# Antibody Fv variants against a Eubacteriales DUF2634 domain-containing protein

Target: TQQYEYPIYSFYYGVDWRDLIGQDEEYVRAEMKRMIQETLAADDRIEEVENFVFEFLGTVCTCTFDVESIFGVTREAVETDV

Starting Fv, with the heavy chain (HC) and light chain (LC) each numbered sequentially: VH: EVKLVESGPELKKPGETVKISCKASGFTSNEGLMNWVKQAPGKGLKWMGWIGISTGKPTYADDFKGRFAFSLETSASTAYLQINNLKNEDTATYFCARNDDTSPGPDYWGQGTTLTVSS VL: DIVMTQAPATLSVTPGDRVSLSCRASQSISRYVYWYQQKSHESPRLLLKYATQLQSGIPSRFSGSGSGSDFTLTINSVEPEDVGMYYCQNTYGSRFTFGGGTKLEIK

All structures and binding effects were computed, and none was tested experimentally.

## HC Leu33→Gln, HC Asp101→Tyr

Introducing HC Leu33→Gln and HC Asp101→Tyr decreased predicted affinity. In the starting template, Leu33 in CDR-H1 packed against target Glu26, and Asp101 in CDR-H3 formed a salt bridge with target Lys33. The variant gave up a hydrophobic side chain and a charge together and could not be placed reliably.

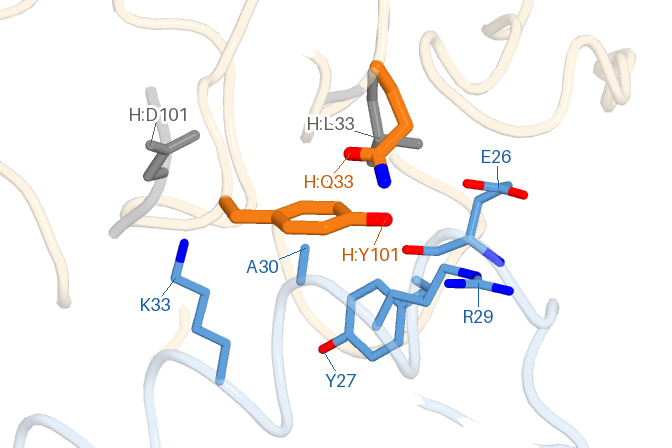
HC Leu33→Gln and Asp101→Tyr overlaid on the template pose near target Glu26 and Lys33, with old side chains gray, new ones orange and target residues blue. Throughout, dashed lines are the polar contacts of just the one model drawn; a bond that most other predictions lack is treated as absent in the text.

## HC Trp50→Lys, HC Pro104→Phe, LC Ser94→His

Combining HC Trp50→Lys, HC Pro104→Phe and LC Ser94→His brought a decline in predicted affinity. Trp50 had lain against target Asp24 and Tyr27, Pro104 against target Tyr27, Ala30 and Glu31, and Ser94 had hydrogen-bonded to target Gln23 and Asp24. No dependable pose emerged, perhaps because the surface around Tyr27 was heavily reshaped.

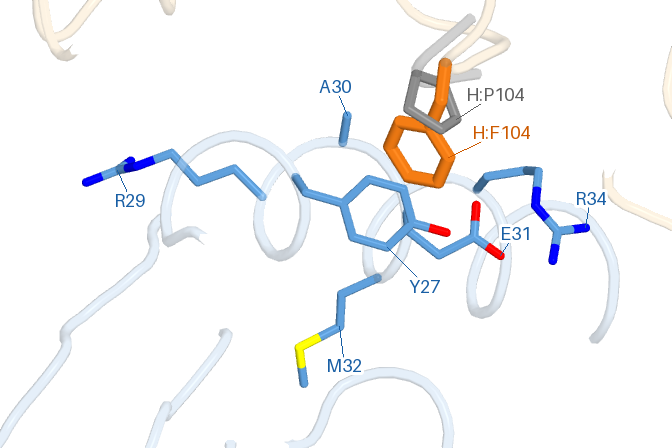
HC Pro104→Phe superimposed on the template pose beside target Tyr27, Ala30 and Glu31.

## LC Tyr50→Trp, LC Tyr92→Asp

For LC Tyr50→Trp with LC Tyr92→Asp, the prediction was reduced binding. The tyrosines had hydrogen-bonded to target Arg34 and Asp19, respectively. The variant's placement was uncertain, but tryptophan lacks the hydroxyl, and an aspartate could repel Asp19.

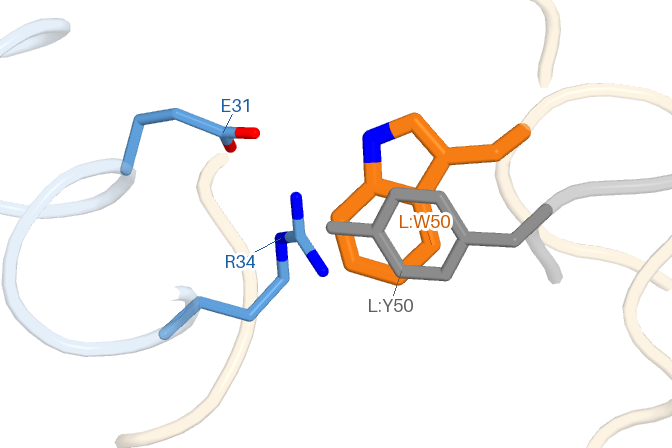
LC Tyr50→Trp with target Glu31 and Arg34.

## HC Gly52→Phe, LC Gly93→Leu

HC Gly52→Phe and LC Gly93→Leu weakened modeled binding. Gly52 had grazed target Glu26, while the Gly93 backbone hydrogen-bonded to target Tyr27. Such close approaches may leave little room for large side chains, although the model gave no reliable complex to check.

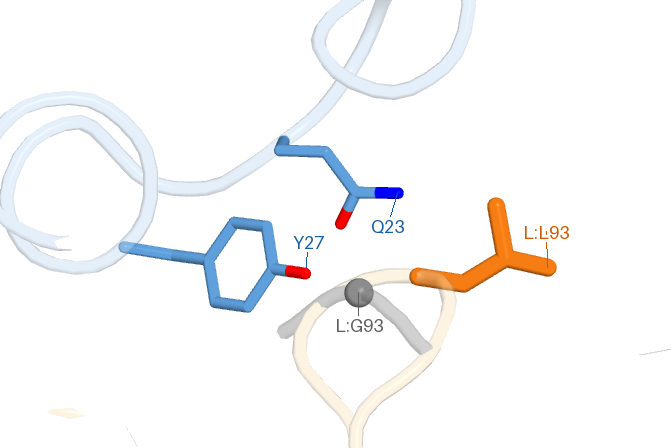
LC Gly93→Leu overlaid on the template pose near target Gln23 and Tyr27.

## HC Leu33→His, HC Pro104→Lys, LC Ser94→His

Introducing HC Leu33→His, HC Pro104→Lys and LC Ser94→His lowered predicted affinity and left the pose unresolved. Two nonpolar residues that had packed on the target's Glu26–Glu31 stretch became polar. Histidine may also have been too bulky where serine met target Gln23 and Asp24.

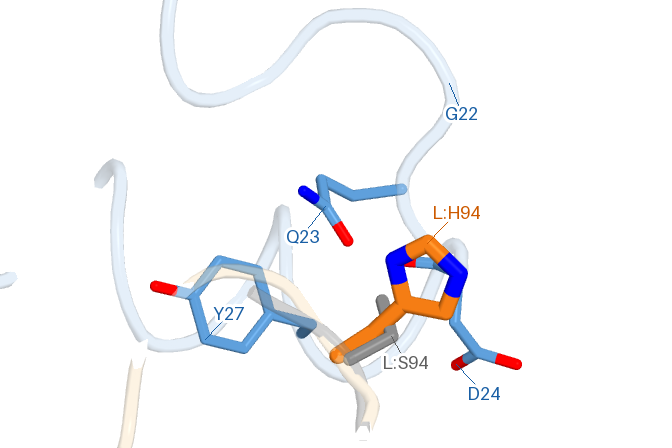
LC Ser94→His superimposed on the template pose beside target Gln23 and Asp24.

## HC Pro106→Ile, LC Tyr92→Lys

The pairing of HC Pro106→Ile and LC Tyr92→Lys improved predicted affinity, and this variant became the template. In CDR-L3, Lys92 replaced tyrosine's hydrogen bond and packing against target Asp19 with a salt bridge. HC Glu31 also gained a salt bridge to target Lys33, while LC Phe96 lost its packing on target Tyr27. Charge pairing plausibly helped, but Ile106, despite making no steady target contact, may have contributed through the shape of CDR-H3.

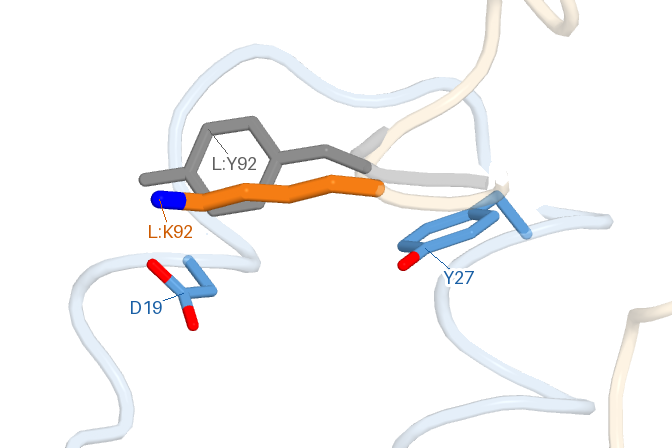
LC Tyr92→Lys with target Asp19 and Tyr27.

## HC Glu31→Lys, HC Thr55→Arg

With HC Glu31→Lys and HC Thr55→Arg, the prediction was much poorer binding. No trustworthy pose remained. Reversing the charge at HC position 31 probably turned its attraction to target Lys33 into repulsion, and a long arginine may not have fitted where Thr55 had hydrogen-bonded to target Glu26.

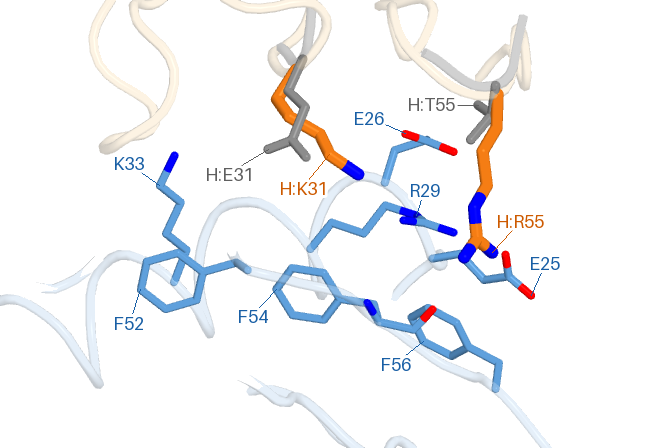
HC Glu31→Lys and Thr55→Arg overlaid on the template pose near target Glu26, Arg29 and Lys33.

## HC Lys57→Arg, HC Thr102→Pro

HC Lys57→Arg and HC Thr102→Pro weakened predicted binding. Both had been marginal contacts; now Arg57 formed a salt bridge with target Glu25, and Pro102 packed on target Lys33. However, neighboring HC Asp101 lost its salt bridge and backbone hydrogen bond to Lys33. Proline may have constrained CDR-H3 at a cost that outweighed the new contacts.

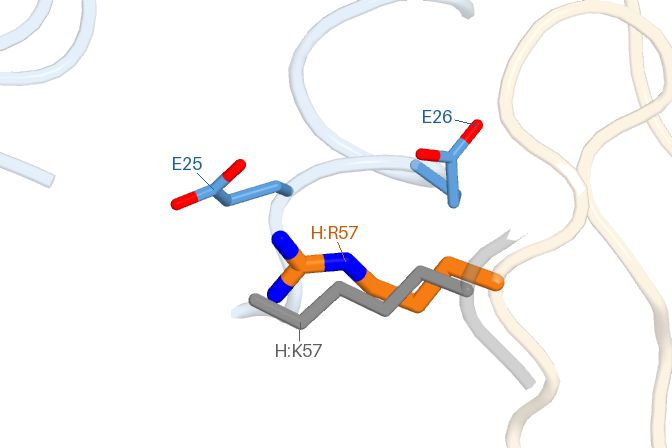
HC Lys57→Arg with target Glu25 and Glu26.

## HC Leu33→His, LC Lys92→Val

Introducing HC Leu33→His and LC Lys92→Val sharply decreased predicted affinity, and the Fv had no well-defined position. Valine could not maintain the salt bridge to target Asp19, and histidine again replaced the leucine resting on target Glu26. Either change could have been responsible.

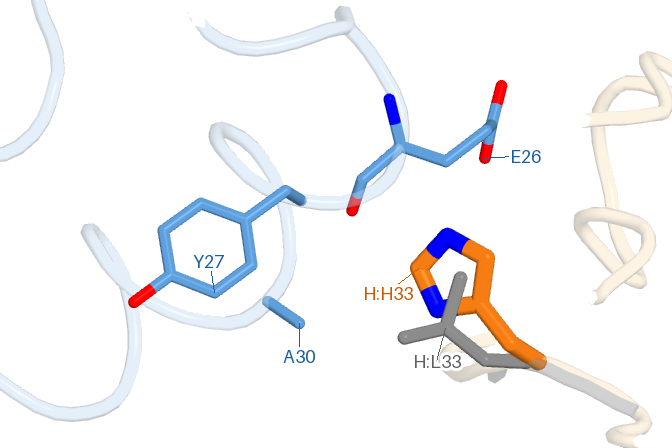
HC Leu33→His superimposed on the template pose beside target Glu26, Tyr27 and Ala30.

## HC Thr55→Tyr, LC Thr91→Ser

HC Thr55→Tyr with LC Thr91→Ser marked a decline in computed affinity, without a credible pose. Thr91 had bonded to target Tyr27 through its backbone, which serine could in principle preserve. Tyrosine, like arginine earlier, may have been too large for Thr55's place against target Glu26.

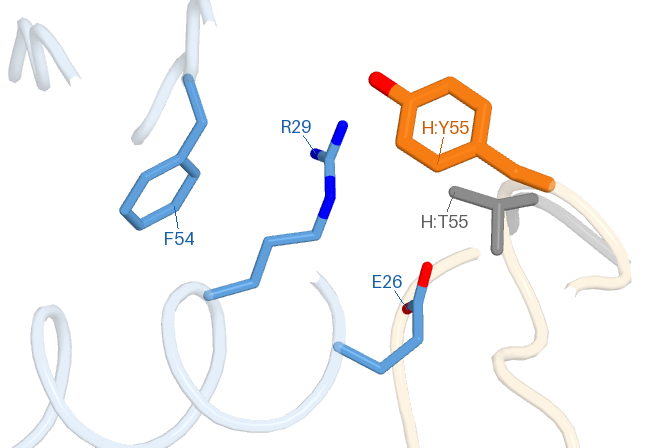
HC Thr55→Tyr overlaid on the template pose near target Glu26, Arg29 and Phe54.

## HC Pro104→Val, LC Ser94→Asn

For HC Pro104→Val and LC Ser94→Asn, the prediction was enhanced binding, and both were carried forward. Val104 kept the packing on target Tyr27 and Glu31 but not Ala30. Of serine's contacts, Asn94 kept only the backbone hydrogen bond to target Gln23.

The gains lay elsewhere: the HC Gly32 backbone bonded to target Glu26, and HC Leu33 reached target Tyr27, although HC Glu31 drew near the like-charged Glu26. These compact replacements may have let the Fv settle differently, but the contacts did not fully explain the result.

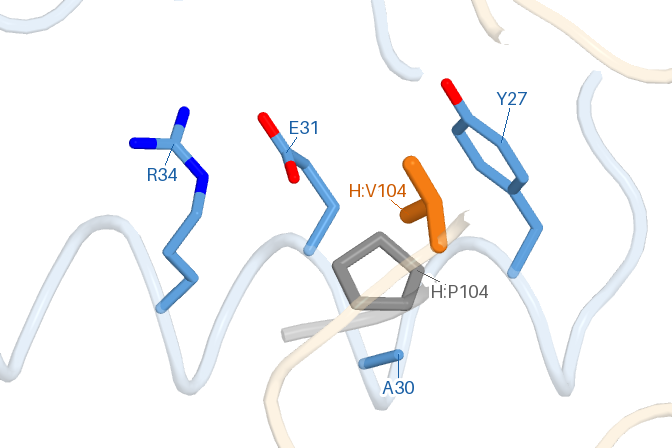
HC Pro104→Val with target Tyr27, Ala30 and Glu31.

## HC Lys57→His, HC Thr102→Ala, LC Tyr32→Arg

HC Lys57→His, HC Thr102→Ala and LC Tyr32→Arg greatly weakened modeled binding and left the docking uncertain. Lys57 had been peripheral, but Thr102 now packed on target Lys33 and Arg34, and Tyr32 in CDR-L1 hydrogen-bonded to target Glu31. Alanine offered less packing surface, and arginine's broad guanidinium may have suited the Tyr32 site poorly.

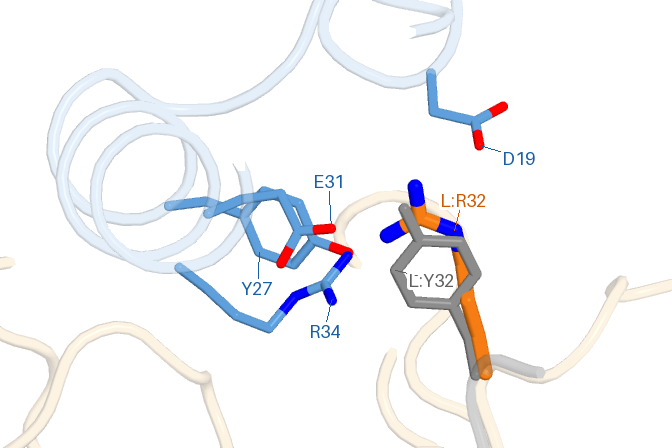
LC Tyr32→Arg superimposed on the template pose beside target Asp19, Glu31 and Arg34.

## HC Leu33→Tyr, LC Tyr32→Phe

Introducing HC Leu33→Tyr and LC Tyr32→Phe caused a large drop in predicted affinity, with no convincing complex. Phenylalanine lacked the hydroxyl that had bonded to target Glu31. A rigid tyrosine ring may also have crowded target Glu26 and Tyr27, where leucine had fitted.

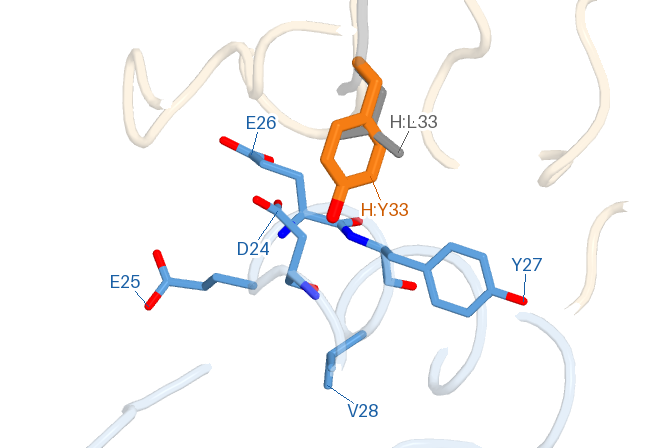
HC Leu33→Tyr overlaid on the template pose near target Glu26 and Tyr27.

## HC Leu33→Lys, HC Gly52→Val

HC Leu33→Lys with HC Gly52→Val fell far below the template in predicted affinity. Both positions had bordered target Glu26, yet offering it a positive charge yielded no reliable pose. Leucine's shape and the space left by glycine may have mattered more than charge here.

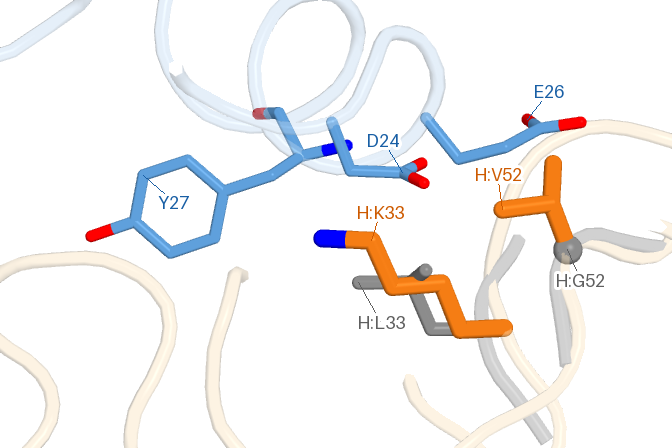
HC Leu33→Lys and Gly52→Val superimposed on the template pose beside target Asp24, Glu26 and Tyr27.

## HC Glu31→Asp, HC Ile53→Thr

For HC Glu31→Asp and HC Ile53→Thr, the prediction was essentially unchanged binding, so the template stayed. Asp31 preserved the salt bridges to target Arg29 and Lys33 and avoided target Glu26, while Thr53 lost isoleucine's faint contact with Glu26. HC Thr55 gained a hydrogen bond to Glu26 as HC Gly32 lost one, suggesting that gains and losses roughly canceled.

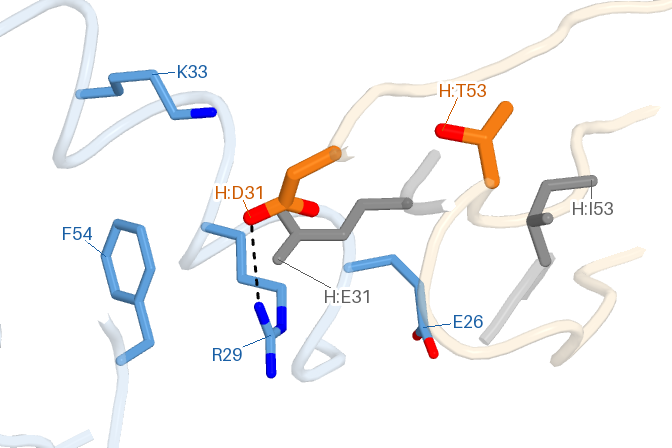
HC Glu31→Asp and Ile53→Thr with target Glu26, Arg29 and Lys33.

## HC Glu31→Asp, HC Asp100→Gly, HC Asp101→Tyr

HC Glu31→Asp, HC Asp100→Gly and HC Asp101→Tyr strengthened predicted binding, giving a new template. Asp31 kept both salt bridges, and Gly100 made no steady contact. Asp101 had by now only brushed target Ala30 and Lys33, whereas Tyr101 packed on target Lys33 and Phe52 and hydrogen-bonded to the Phe52 backbone. HC Ile53 and Thr55 gained hydrogen bonds to target Glu26, and HC Thr102 to target Gln37, although LC Lys92 lost its salt bridge.

Tyrosine's reach was a plausible contributor, but was not isolated. In the first variant, the same mutation had accompanied HC Leu33→Gln and removed a working salt bridge, so context probably mattered.

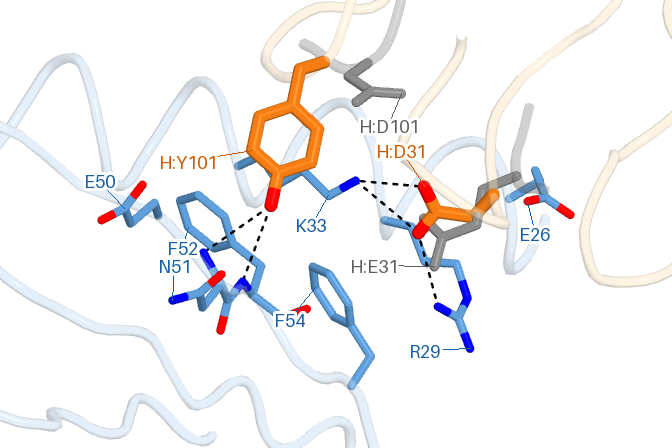
HC Glu31→Asp and Asp101→Tyr with target Arg29, Lys33 and Phe52.

## HC Leu33→Phe, HC Ser103→Arg

Introducing HC Leu33→Phe and HC Ser103→Arg decreased predicted affinity steeply, and the binding mode became unclear. Ser103 had lightly touched target Ala30 and Arg34, so arginine risked crowding and repulsion. Phenylalanine's failure alongside it hinted that hydrophobicity alone might not replace leucine's fit against target Glu26.

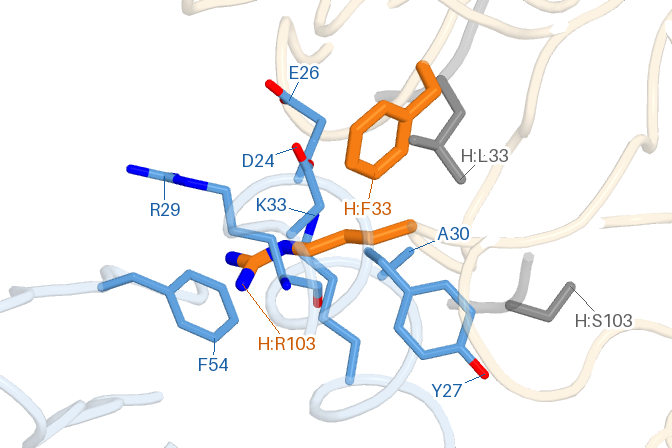
HC Leu33→Phe and Ser103→Arg overlaid on the template pose near target Glu26, Tyr27 and Ala30.

## LC Tyr32→Lys, LC Gln53→Gly

LC Tyr32→Lys with LC Gln53→Gly showed no real departure from the template in predicted affinity and was not kept. Tyr32 had packed on and hydrogen-bonded to target Asp19 and Glu31; Lys32 engaged only Asp19, forming a salt bridge. Gly53 gave up glutamine's hydrogen bond to target Glu38. The new charge pair may have offset these losses.

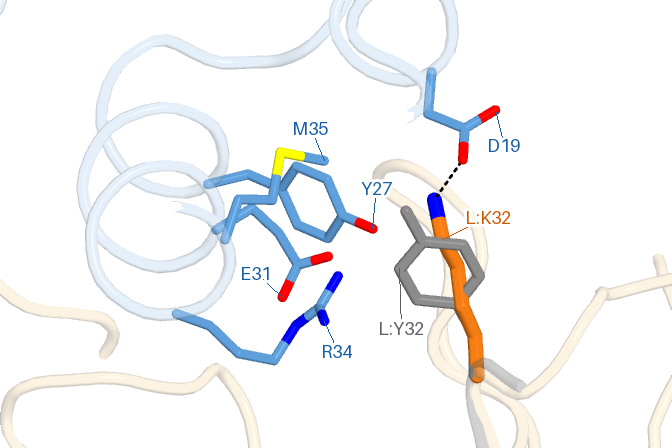
LC Tyr32→Lys with target Asp19 and Glu31.

## The final design

The best design carried HC Glu31→Asp, Asp100→Gly, Asp101→Tyr, Pro104→Val and Pro106→Ile, plus LC Tyr92→Lys and Ser94→Asn. Its predicted binding was far better than the starting Fv's, with moderate confidence in the modeled interface.

Final sequence: VH: EVKLVESGPELKKPGETVKISCKASGFTSNDGLMNWVKQAPGKGLKWMGWIGISTGKPTYADDFKGRFAFSLETSASTAYLQINNLKNEDTATYFCARNGYTSVGIDYWGQGTTLTVSS VL: DIVMTQAPATLSVTPGDRVSLSCRASQSISRYVYWYQQKSHESPRLLLKYATQLQSGIPSRFSGSGSGSDFTLTINSVEPEDVGMYYCQNTKGNRFTFGGGTKLEIK

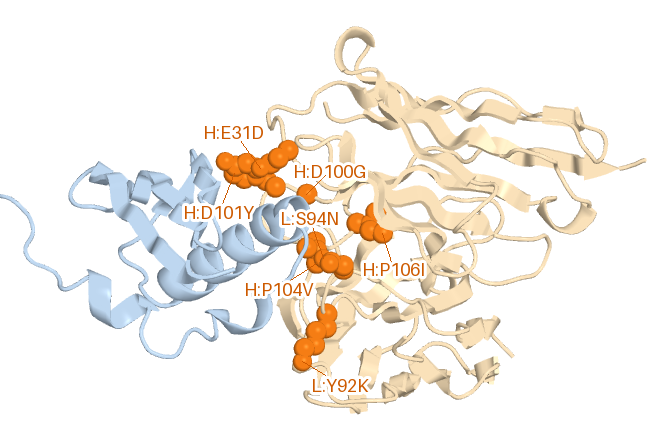
The final complex, with the target pale blue, the binder pale orange and side chains that differ from the start as orange spheres.

## What the predictions favored

The interface centered on target Glu26 and Tyr27. Glu26 took hydrogen bonds from HC Gly32 and HC residues 53–55, and packing from HC Leu33. Tyr27 was enclosed by hydrophobic HC Trp50, HC Val104 and LC Phe96, with backbone bonds from LC Thr91 and Gly93.

Around this core, the predictions favored an acid at HC 31 for target Arg29 and Lys33, tyrosine at HC 101 for target Phe52, and a small polar residue at LC 94 for target Gln23 and Asp24. Target Asp19 accepted tyrosine or lysine from LC 32 or 92, while LC Tyr50 met target Arg34 and LC Arg31 paired with target Glu38.

The predictions argued against replacing HC Leu33, making HC 31 positive or LC 92 negative, and adding bulk at HC 52, HC 55 or LC 93. They also disfavored large residues at HC 104 and histidine at LC 94. Because mutations always came in groups, each of these preferences remained an inference.